# Editing a minibinder against an Ovalentaria C-type lectin domain-containing protein

The target is a C-type lectin domain-containing protein from Ovalentaria.

Target sequence: MKKDKKTFYLIEEKKNWTQAQSYCRSHYTDFASGLNQVDGEEVKGLCNNSTFSAWVGLFRDRWRWSDGSNFSFRYWDMQLFNDTQSNKTCAMTLLNRSGKWSSDECDKEKPFFCYDDKLILIKENKTWEEALDYCRTFHRDLVSITNPQEQGWVQDKASNASSPFVWLGLRYSCTLDLWFWVNDQLVCSEKWGKNGMTEECDVAVGMQSGGQYEWFSQTDNEIFNFVCFK

Starting binder sequence: MSKLERIKELFRRAARRNPEDAEKVIREGVEEAEKLGVDLKDLPEREKREILRVILRELEDQIDYLRAKGYSDETVGEAKRVKTKVRYRR

Co-folded model of the target and the binder:
């Protein structure tokens, strides 16, 4: 069964449920839905305070997701959650209990999760330079990957590609003998496949569209699908 | 001024001398560093990245300048390709 591929953001500012919904809708796609398991990879680098809860986009008049997503999976904390005879009609995820859900009064102020779909797979085969130009023209930039969480987001998009690799915004400079992200991000997280790194003047980097989603140097005139930042 | 800061300044000066030729900015900066006895490829990675940031900033400014002066998309496109690859012909 394919997991939900949404990117979730913890907003550490405390807001009541309705304020959090408005914030998410104005700055992101919507309030979090389908957030059923919180681990270090999905929230690493945001807030890892193990003692607090955060709002999600689930609420009761009848339990439903704020964004209208299908509500079939249940992740209620069987010790803390009580759905009976309660004015606790908004849901929260318990970061100190593996992301299990409970409820609270909607007017309480809490940190909250939003989601955004910030990556787009372009299912057109282009050379690396053509892909970069496309992303910079119609979106933001060719994708960079600076941590394991970003690796996961990109490989989720890459899994839908029709080419054996997808282009990343990483290339080699023979002037400096240096790998660099074209968007000036630091190269501090790497997923090179075995023998995948080749330091040549006319190479850029593709991620496998399946398997281990490892990185390989490819001649920059190869034509592959690619991933942009929106 | 440190050796690294001197090298960075070489690229800034090359950009001022060559406001319309992205390849010359890179080439002259490299050649002037070589005259000081510095092979950029031998620098620590952290220092290479600082130099890269200077090159990218100067070439982005050059691209903006070319657009403001009304140069063709082809001319602007060539500067973009040089910036993107961080490459020059000797």
């Amino acid at each position: 069964m394919k997991k939900d591929k949404k990117t979730f953001y913890l907003i550490e500012e405390k807001k009541n449920w309705t304020q959090a919904q408005s914030y998410c809708r104005s700055h992101y796609t919507d309030f979090a839905s389908g957030l059923n398991q919180v681990d270090g990879e999905e929230v690493k680098g945001l807030c890892n305070n193990s003692t607090f809860s955060a709002w999600v986009g689930l609420f009761r008049d009848r339990w439903r997701w704020s964004d209208g997503s299908n509500f079939s999976f249940r992740y209620w904390d069987m010790q803390l959650f009580n759905d009976t005879q309660s004015n606790k009609t908004c849901a929260m995820t318990l970061l100190n209990r593996s992301g299990k859900w409970s409820s609270d009064e909607c007017d309480k102020e809490k940190p909250f999760f939003c989601y955004d779909d910030k990556l787009i797979l372009i299912k057109e085969n282009k050379t690396w330079e053509e892909a970069l130009d496309y992303c910079r023209t119609f979106h933001r930039d060719l994708v960079s990957i600076t941590n394991p969480q970003e690796q996961g987001w990109v490989q989720d998009k890459a899994s839908n590609a029709s080419s054996p690799f997808v282009w990343l915004g990483l290339r080699y400079s023979c002037t400096l003998d240096l790998w660099f992200w074209v968007n000036d991000q630091l190269v501090c997280s790497e997923k090179w496949g075995k023998n995948g790194m080749t330091e040549e003047c006319d190479v850029a980097v593709g991620m496998q569209s399946g398997g281990q989603y490892e990185w390989f140097s490819q001649t920059d005139n190869e034509i592959f699908n690619f991933v942009c930042f929106k | 001024m440190s050796k690294l800061e001197r090298i960075k300044e070489l690229f800034r000066r090359a950009a001022r001398r060559n406001p319309e030729d992205a390849e010359k900015v890179i080439r002259e900066g490299v050649e002037e560093a070589e005259k000081l006895g510095v092979d950029l490829k031998d620098l620590p990675e952290r220092e290479k990245r600082e130099i890269l940031r200077v090159i990218l900033r100067e070439l982005e400014d050059q691209i903006d300048y070319l657009r403001a002066k009304g140069y063709s998309d082809e001319t602007v496109g060539e500067a973009k390709r040089v910036k993107t690859k961080v490459r020059y012909r000797r």

All structures here are computer models, and the effects on binding are predicted from them, not measured.

## Variant 1: Val30Ala and Arg81Gly

With Val30Ala and Arg81Gly in the binder, the modelled interaction gets much weaker. Position 30, in helix 2, only grazes the target's Thr175 as either valine or alanine. Arg81, in helix 4, packs against the target's Glu129 and forms a salt bridge with it, whereas glycine makes no lasting contact.

The binder also shifts: its Glu23 and Ile26 gain contacts, while its Glu45 and Lys48 lose their hold on the target's Leu178 and Asp177, respectively. Glycine may loosen helix 4, though the two edits cannot be separated. The starting binder remains the parent sequence.

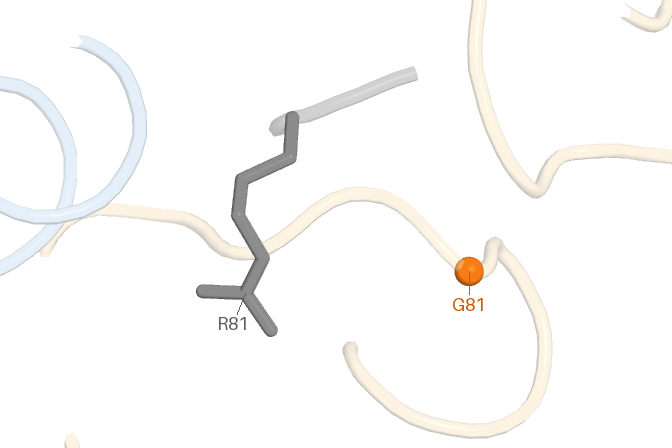
Arg81Gly with the old binder overlaid on the new pose, the old side chain gray and the new residue orange; target residues, blue in close-ups, are too distant to appear here. Throughout, dashed lines are the polar contacts of just the one model drawn; a bond that most other predictions lack is treated as absent in the text.

## Variant 2: Arg49Tyr and Lys85Arg

Arg49Tyr and Lys85Arg together make the modelled interaction stronger. In helix 3, Tyr49 preserves the arginine's packing against the target's Leu178 and its hydrogen bond to the Trp179 backbone, while trading Val187 for Leu186. An aromatic ring plausibly suits this leucine-rich patch.

In helix 4, Arg85 retains the lysine's salt bridge to the target's Glu129 and adds one to Asp220. Its broad guanidinium group can engage both acids, which may offset lying against the target's positively charged Arg171. Either edit could be responsible, and both enter the parent sequence.

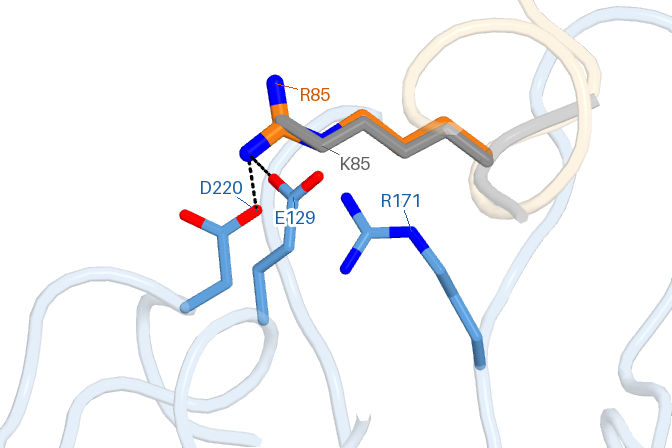
Lys85Arg beside the target's Glu129, Arg171 and Asp220.

## Variant 3: Val30Phe and Lys48Asn

Combining Val30Phe with Lys48Asn weakens the modelled interaction sharply, and the binder can no longer be placed reliably. In the parent sequence, Lys48 of helix 3 lies against the target's Leu176 and Leu178 and hydrogen bonds to the backbone of Leu176 and Asp177. Asparagine is probably too short to do both jobs. Phenylalanine adds bulk where Val30 hardly meets the target, and might disturb the binder's own packing.

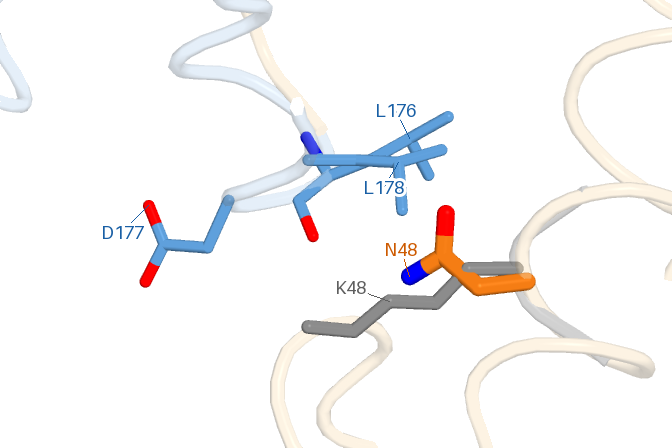
Lys48Asn overlaid on the earlier pose, with the target's Leu176, Asp177 and Leu178.

## Variant 4: Leu40Val and Arg53Leu

Leu40Val and Arg53Leu give a far weaker modelled interaction, with no dependable binding geometry. Leu40 sits in a binder loop and rests against the target's Leu176, which the shorter, beta-branched valine may not reach. Arg53, in helix 3, only brushes the target's Asp184 and Leu186, so its contacts explain little, although leucine does remove a positive charge near an acid.

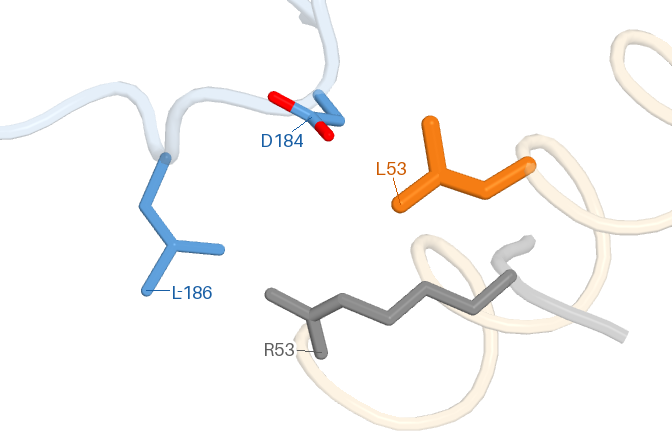
Arg53Leu near the target's Asp184 and Leu186.

## Variant 5: Leu40Val and Tyr49Met

When Leu40Val is paired with Tyr49Met, the modelled interaction is again much weaker and the pose uncertain. The binder gives up both the leucine that meets the target's Leu176 and the ring that lies against Leu178 and Leu186. Valine at position 40 is common to this variant and the previous one, which casts suspicion on it without isolating its effect.

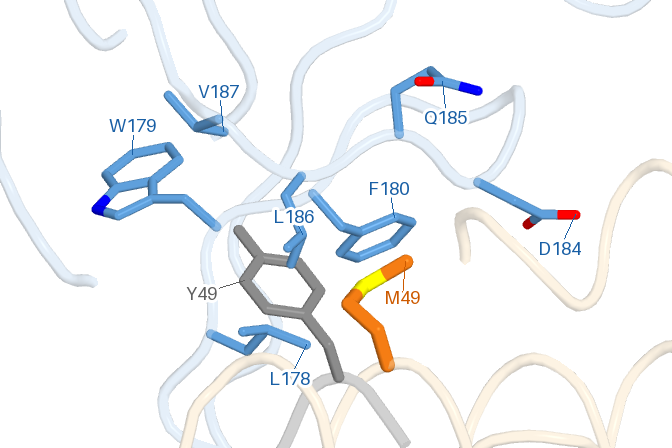
Tyr49Met among the target's Leu178, Trp179, Phe180 and Leu186.

## Variant 6: Leu40Trp and Arg81Lys

The edits Leu40Trp and Arg81Lys greatly weaken the predicted interaction and leave the binder's placement unresolved. Tryptophan is hydrophobic, but may be too large for the space Leu40 occupies beside the target's Leu176. Arg81 now simply packs against the target's Glu129 in the parent sequence. Lysine preserves its charge and looks the milder change, but cannot be ruled out.

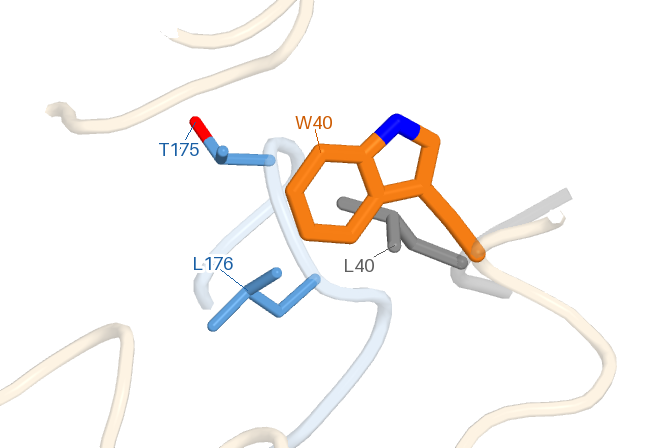
Leu40Trp next to the target's Thr175 and Leu176.

## Variant 7: Leu52Arg and Arg85Val

After Leu52Arg and Arg85Val, the modelled interaction is far weaker, and no trustworthy pose emerges. Leu52, in helix 3, covers the target's Leu176 and Phe180, a nonpolar surface where burying arginine's charge should be costly. Valine at position 85 cannot reproduce the salt bridges to the target's Glu129 and Asp220. Two different parts of the interface are therefore likely to suffer at once.

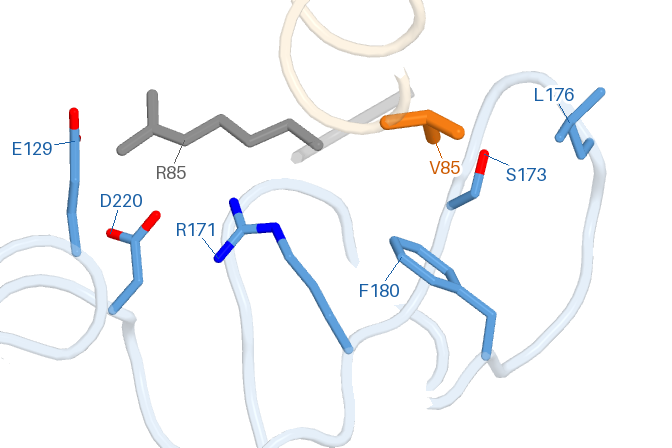
Arg85Val with target residues including Glu129, Arg171 and Asp220.

## Variant 8: Val30Asp and Tyr88Gln

Val30Asp with Tyr88Gln also leaves the modelled interaction much weaker, without a well-defined pose. Tyr88, in the binder's C-terminal loop, packs against the target's Thr175, and glutamine offers less flat surface for that purpose. Val30 makes almost no target contact, so any harm from aspartate may come from putting a charge into the binder's own hydrophobic packing.

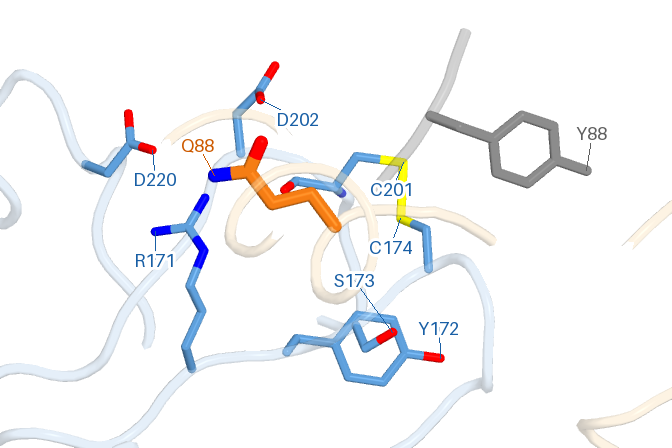
Tyr88Gln overlaid on the earlier pose, with target residues including Tyr172, Ser173, Cys174 and Asp202.

## Variant 9: Lys48Trp and Leu52Asp

Introducing Lys48Trp and Leu52Asp causes a large drop in the modelled interaction, and the complex has no reliable arrangement. These positions lie one turn apart on helix 3, and both normally touch the target's Leu176. Tryptophan lacks the flexible, amine-tipped chain suited to reaching the target's backbone. Aspartate would bring a carboxylate against the target's Leu176 and Phe180, probably shedding water with little in return.

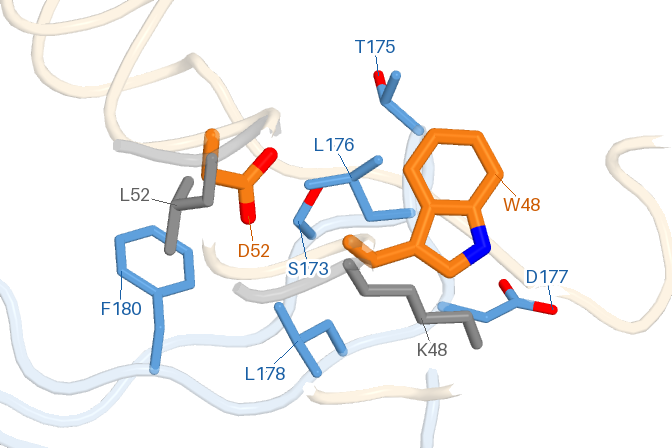
Lys48Trp and Leu52Asp overlaid on the earlier pose, near the target's Leu176, Asp177, Leu178 and Phe180.

## Variant 10: Lys41Asn and Arg85Met

With Lys41Asn and Arg85Met, the modelled interaction becomes much weaker. The binder's loop residue Lys41 packs against the target's Thr175 and Asp177 and hydrogen bonds to the Cys174 backbone. The shorter asparagine touches only Asp177, forming a hydrogen bond there.

Met85 still lies against the target's Arg171 but loses both salt bridges. Less reach at position 41 and no polar tip at 85 could each contribute, and a new hydrogen bond from Tyr49 to the target's Val187 backbone does not compensate.

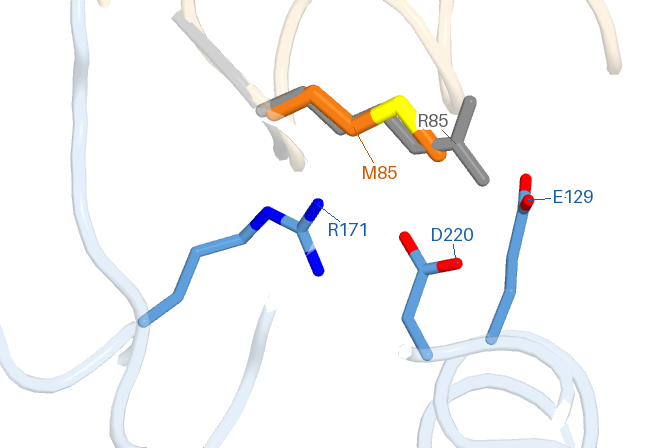
Arg85Met beside the target's Glu129, Arg171 and Asp220.

## Variant 11: Thr84Asn and Arg87Asp

Thr84Asn and Arg87Asp strengthen the modelled interaction. In helix 4, Asn84 keeps the threonine's packing against the target's Trp128 and Leu132, and adds packing and a hydrogen bond with Glu129, a natural partner for an amide. In the following loop, Asp87 exchanges the arginine's salt bridge to the target's Asp202 for a hydrogen bond to Thr175.

Elsewhere, the binder's Ile26, Tyr49 and Arg53 gain packing against the target's Thr175, Phe180 and Asp184, respectively. Lys41 loses its hydrogen bond, and Arg81 largely withdraws from the target's Glu129. The benefit may come from this wider settling, and both edits join the parent sequence.

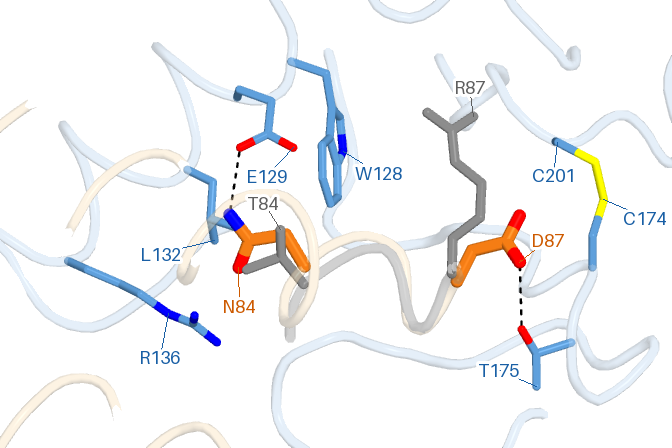
Thr84Asn and Arg87Asp with the target's Trp128, Glu129, Leu132 and Thr175.

## Variant 12: Leu40His and Arg53Glu

Leu40His and Arg53Glu make the modelled interaction far weaker than that of the new parent sequence, leaving the pose in doubt. Histidine puts a more polar ring where leucine meets the target's Leu176. Arg53 now forms a salt bridge with the target's Asp184, so glutamate would be expected to turn an attraction into a repulsion.

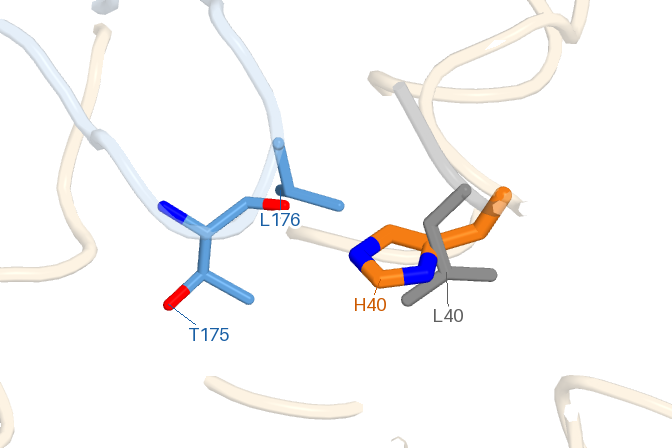
Leu40His overlaid on the earlier pose, beside the target's Thr175 and Leu176.

## Variant 13: Arg81Lys and Arg85Glu

The pairing of Arg81Lys and Arg85Glu markedly weakens the modelled interaction, and no convincing placement remains. Arg81 scarcely reaches the target's Glu129 in the parent sequence, while Arg85 still bridges to Asp220. Glutamate might seem a good partner for the target's nearby Arg171, but it would also sit near Glu129 and Asp220. Repulsion from those acids is a plausible explanation.

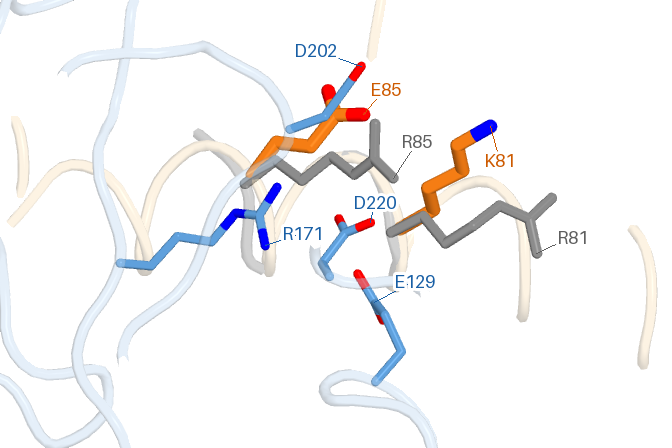
Arg85Glu and Arg81Lys overlaid on the earlier pose, with the target's Glu129, Arg171, Asp202 and Asp220.

## Variant 14: Lys41Tyr and Tyr49Met

Lys41Tyr and Tyr49Met leave the modelled interaction about the same. Tyr41 keeps contact with the target's Asp177, trades Thr175 for Cys174 and Leu176, and hydrogen bonds to the Cys174 backbone. Met49 loses the target's Leu178 and the Trp179 hydrogen bond, but retains Phe180 and Leu186 and adds Asp184 and Gln185.

Nearby, Lys48 gains a salt bridge to the target's Asp177, Arg53 swaps its Asp184 salt bridge for a backbone hydrogen bond, and Leu40 comes off Leu176. Gains and losses appear to balance, and neither edit is kept.

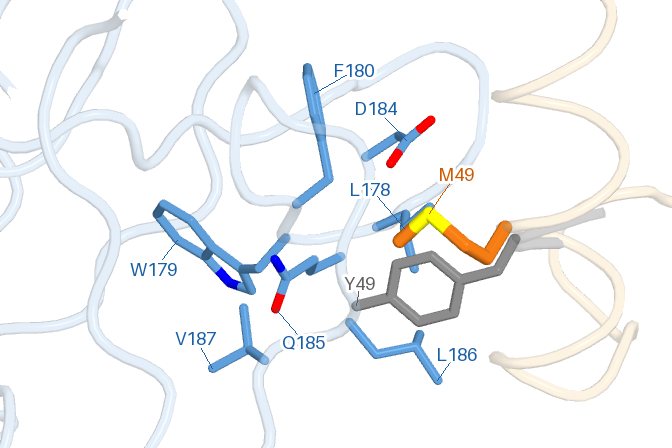
Tyr49Met with target residues including Phe180, Asp184, Gln185 and Leu186.

## Variant 15: Arg81Asn and Arg85Trp

With Arg81Asn and Arg85Trp, the modelled interaction gets weaker. Both new side chains hydrogen bond to the target's Glu129, and Trp85 spreads across Trp128, Arg171, Asp202, Val203 and Asp220. However, the Asp220 salt bridge disappears, as do the binder's Asn84 hydrogen bond and the packing by its Ile26 and Arg53. The large ring may win local contact at the expense of the overall fit.

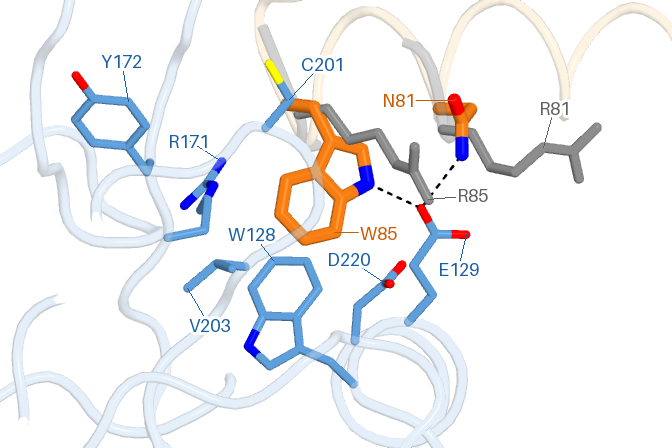
Arg85Trp and Arg81Asn among the target's Trp128, Glu129, Arg171, Val203 and Asp220.

## Variant 16: Leu52Glu and Asp87Val

Leu52Glu and Asp87Val produce a much weaker modelled interaction with no settled pose. Valine's side chain cannot make the hydrogen bond that Asp87 offers the target's Thr175, and glutamate brings a charge to the target's Leu176 and Phe180. Every charged replacement of Leu52 has accompanied a large loss, which suggests a hydrophobic requirement, though each comes with a second edit.

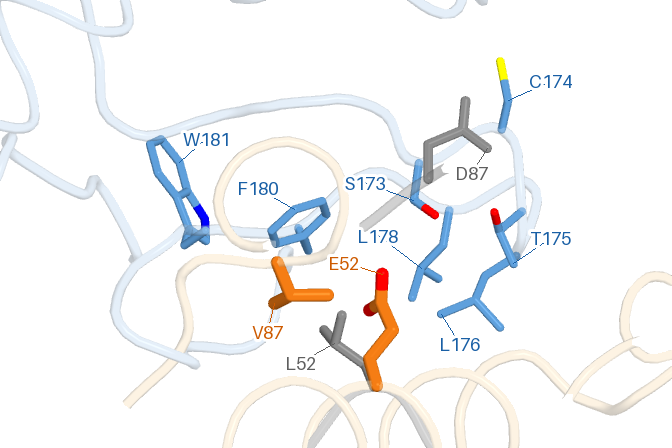
Leu52Glu and Asp87Val overlaid on the earlier pose, near the target's Thr175, Leu176 and Phe180.

## Variant 17: Arg85Gln and Asp87Lys

After Arg85Gln and Asp87Lys, the modelled interaction is essentially unchanged. Gln85 loses the salt bridge to the target's Asp220, but hydrogen bonds to Glu129 and packs against Arg171 without charge repulsion. Lys87 trades the hydrogen bond to the target's Thr175 for a salt bridge to Asp202, bringing its own charge near Arg171.

The binder's Lys41 and Asn84 gain hydrogen bonds while Ile26 loses its packing. These exchanges seem to cancel, and the parent sequence stands.

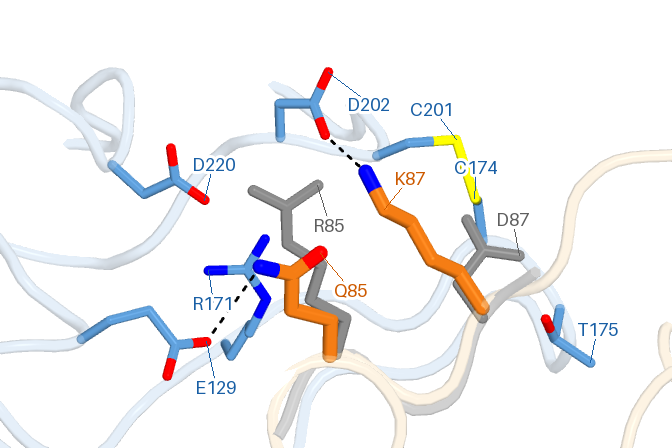
Arg85Gln and Asp87Lys with the target's Glu129, Arg171, Thr175, Asp202 and Asp220.

## The final design and what the predictions favor

The best design is variant 11, carrying Arg49Tyr, Thr84Asn, Lys85Arg and Arg87Asp. Its modelled interaction is much stronger than that of the starting binder, and its interface is predicted with confidence.

Final binder sequence: MSKLERIKELFRRAARRNPEDAEKVIREGVEEAEKLGVDLKDLPEREKYEILRVILRELEDQIDYLRAKGYSDETVGEAKRVKNRVDYRR

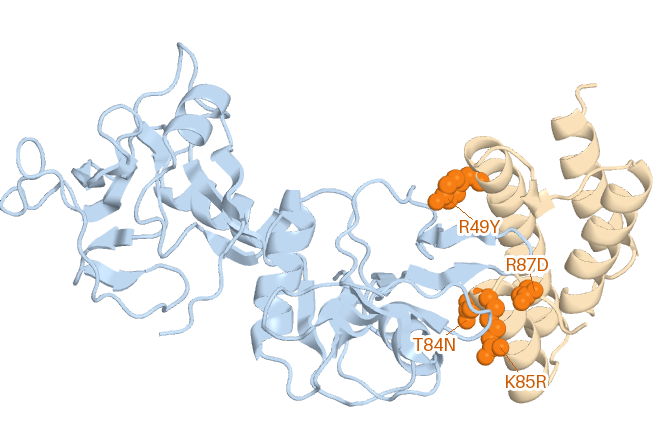
The final complex, with the target pale blue, the binder pale orange and the side chains that differ from the start as orange spheres.

The predictions favor a binder that grips the target's segment from Ser173 to Phe180 with hydrophobic packing and hydrogen bonds to its backbone. The binder's Leu40, Lys48 and Leu52 gather around the target's Leu176, while Tyr49 covers Leu178, Phe180 and Leu186. The binder's Val86, never edited, forms backbone hydrogen bonds with the target's Ser173 and Thr175. Positions 41 and 49 allow some freedom among large side chains, since tyrosine and methionine are tolerated there together.

Around this core, the models prefer polar partners: Arg53 for the target's Asp184, Lys80 for Asp133, Asn84 for Glu129, Arg85 for Asp220 and Asp87 for Thr175. Glutamine at 85 with lysine at 87 does about as well.

Because all edits come in pairs, rules for single positions remain inferences. The predictions argue against a charge at binder position 52, an acid or a hydrophobic residue at 53 or 85, and glycine at 81. They favor leaving Val30, Arg81 and Tyr88 alone, and above all keeping leucines at 40 and 52 and a long hydrogen bond donor at 48 around the target's Leu176.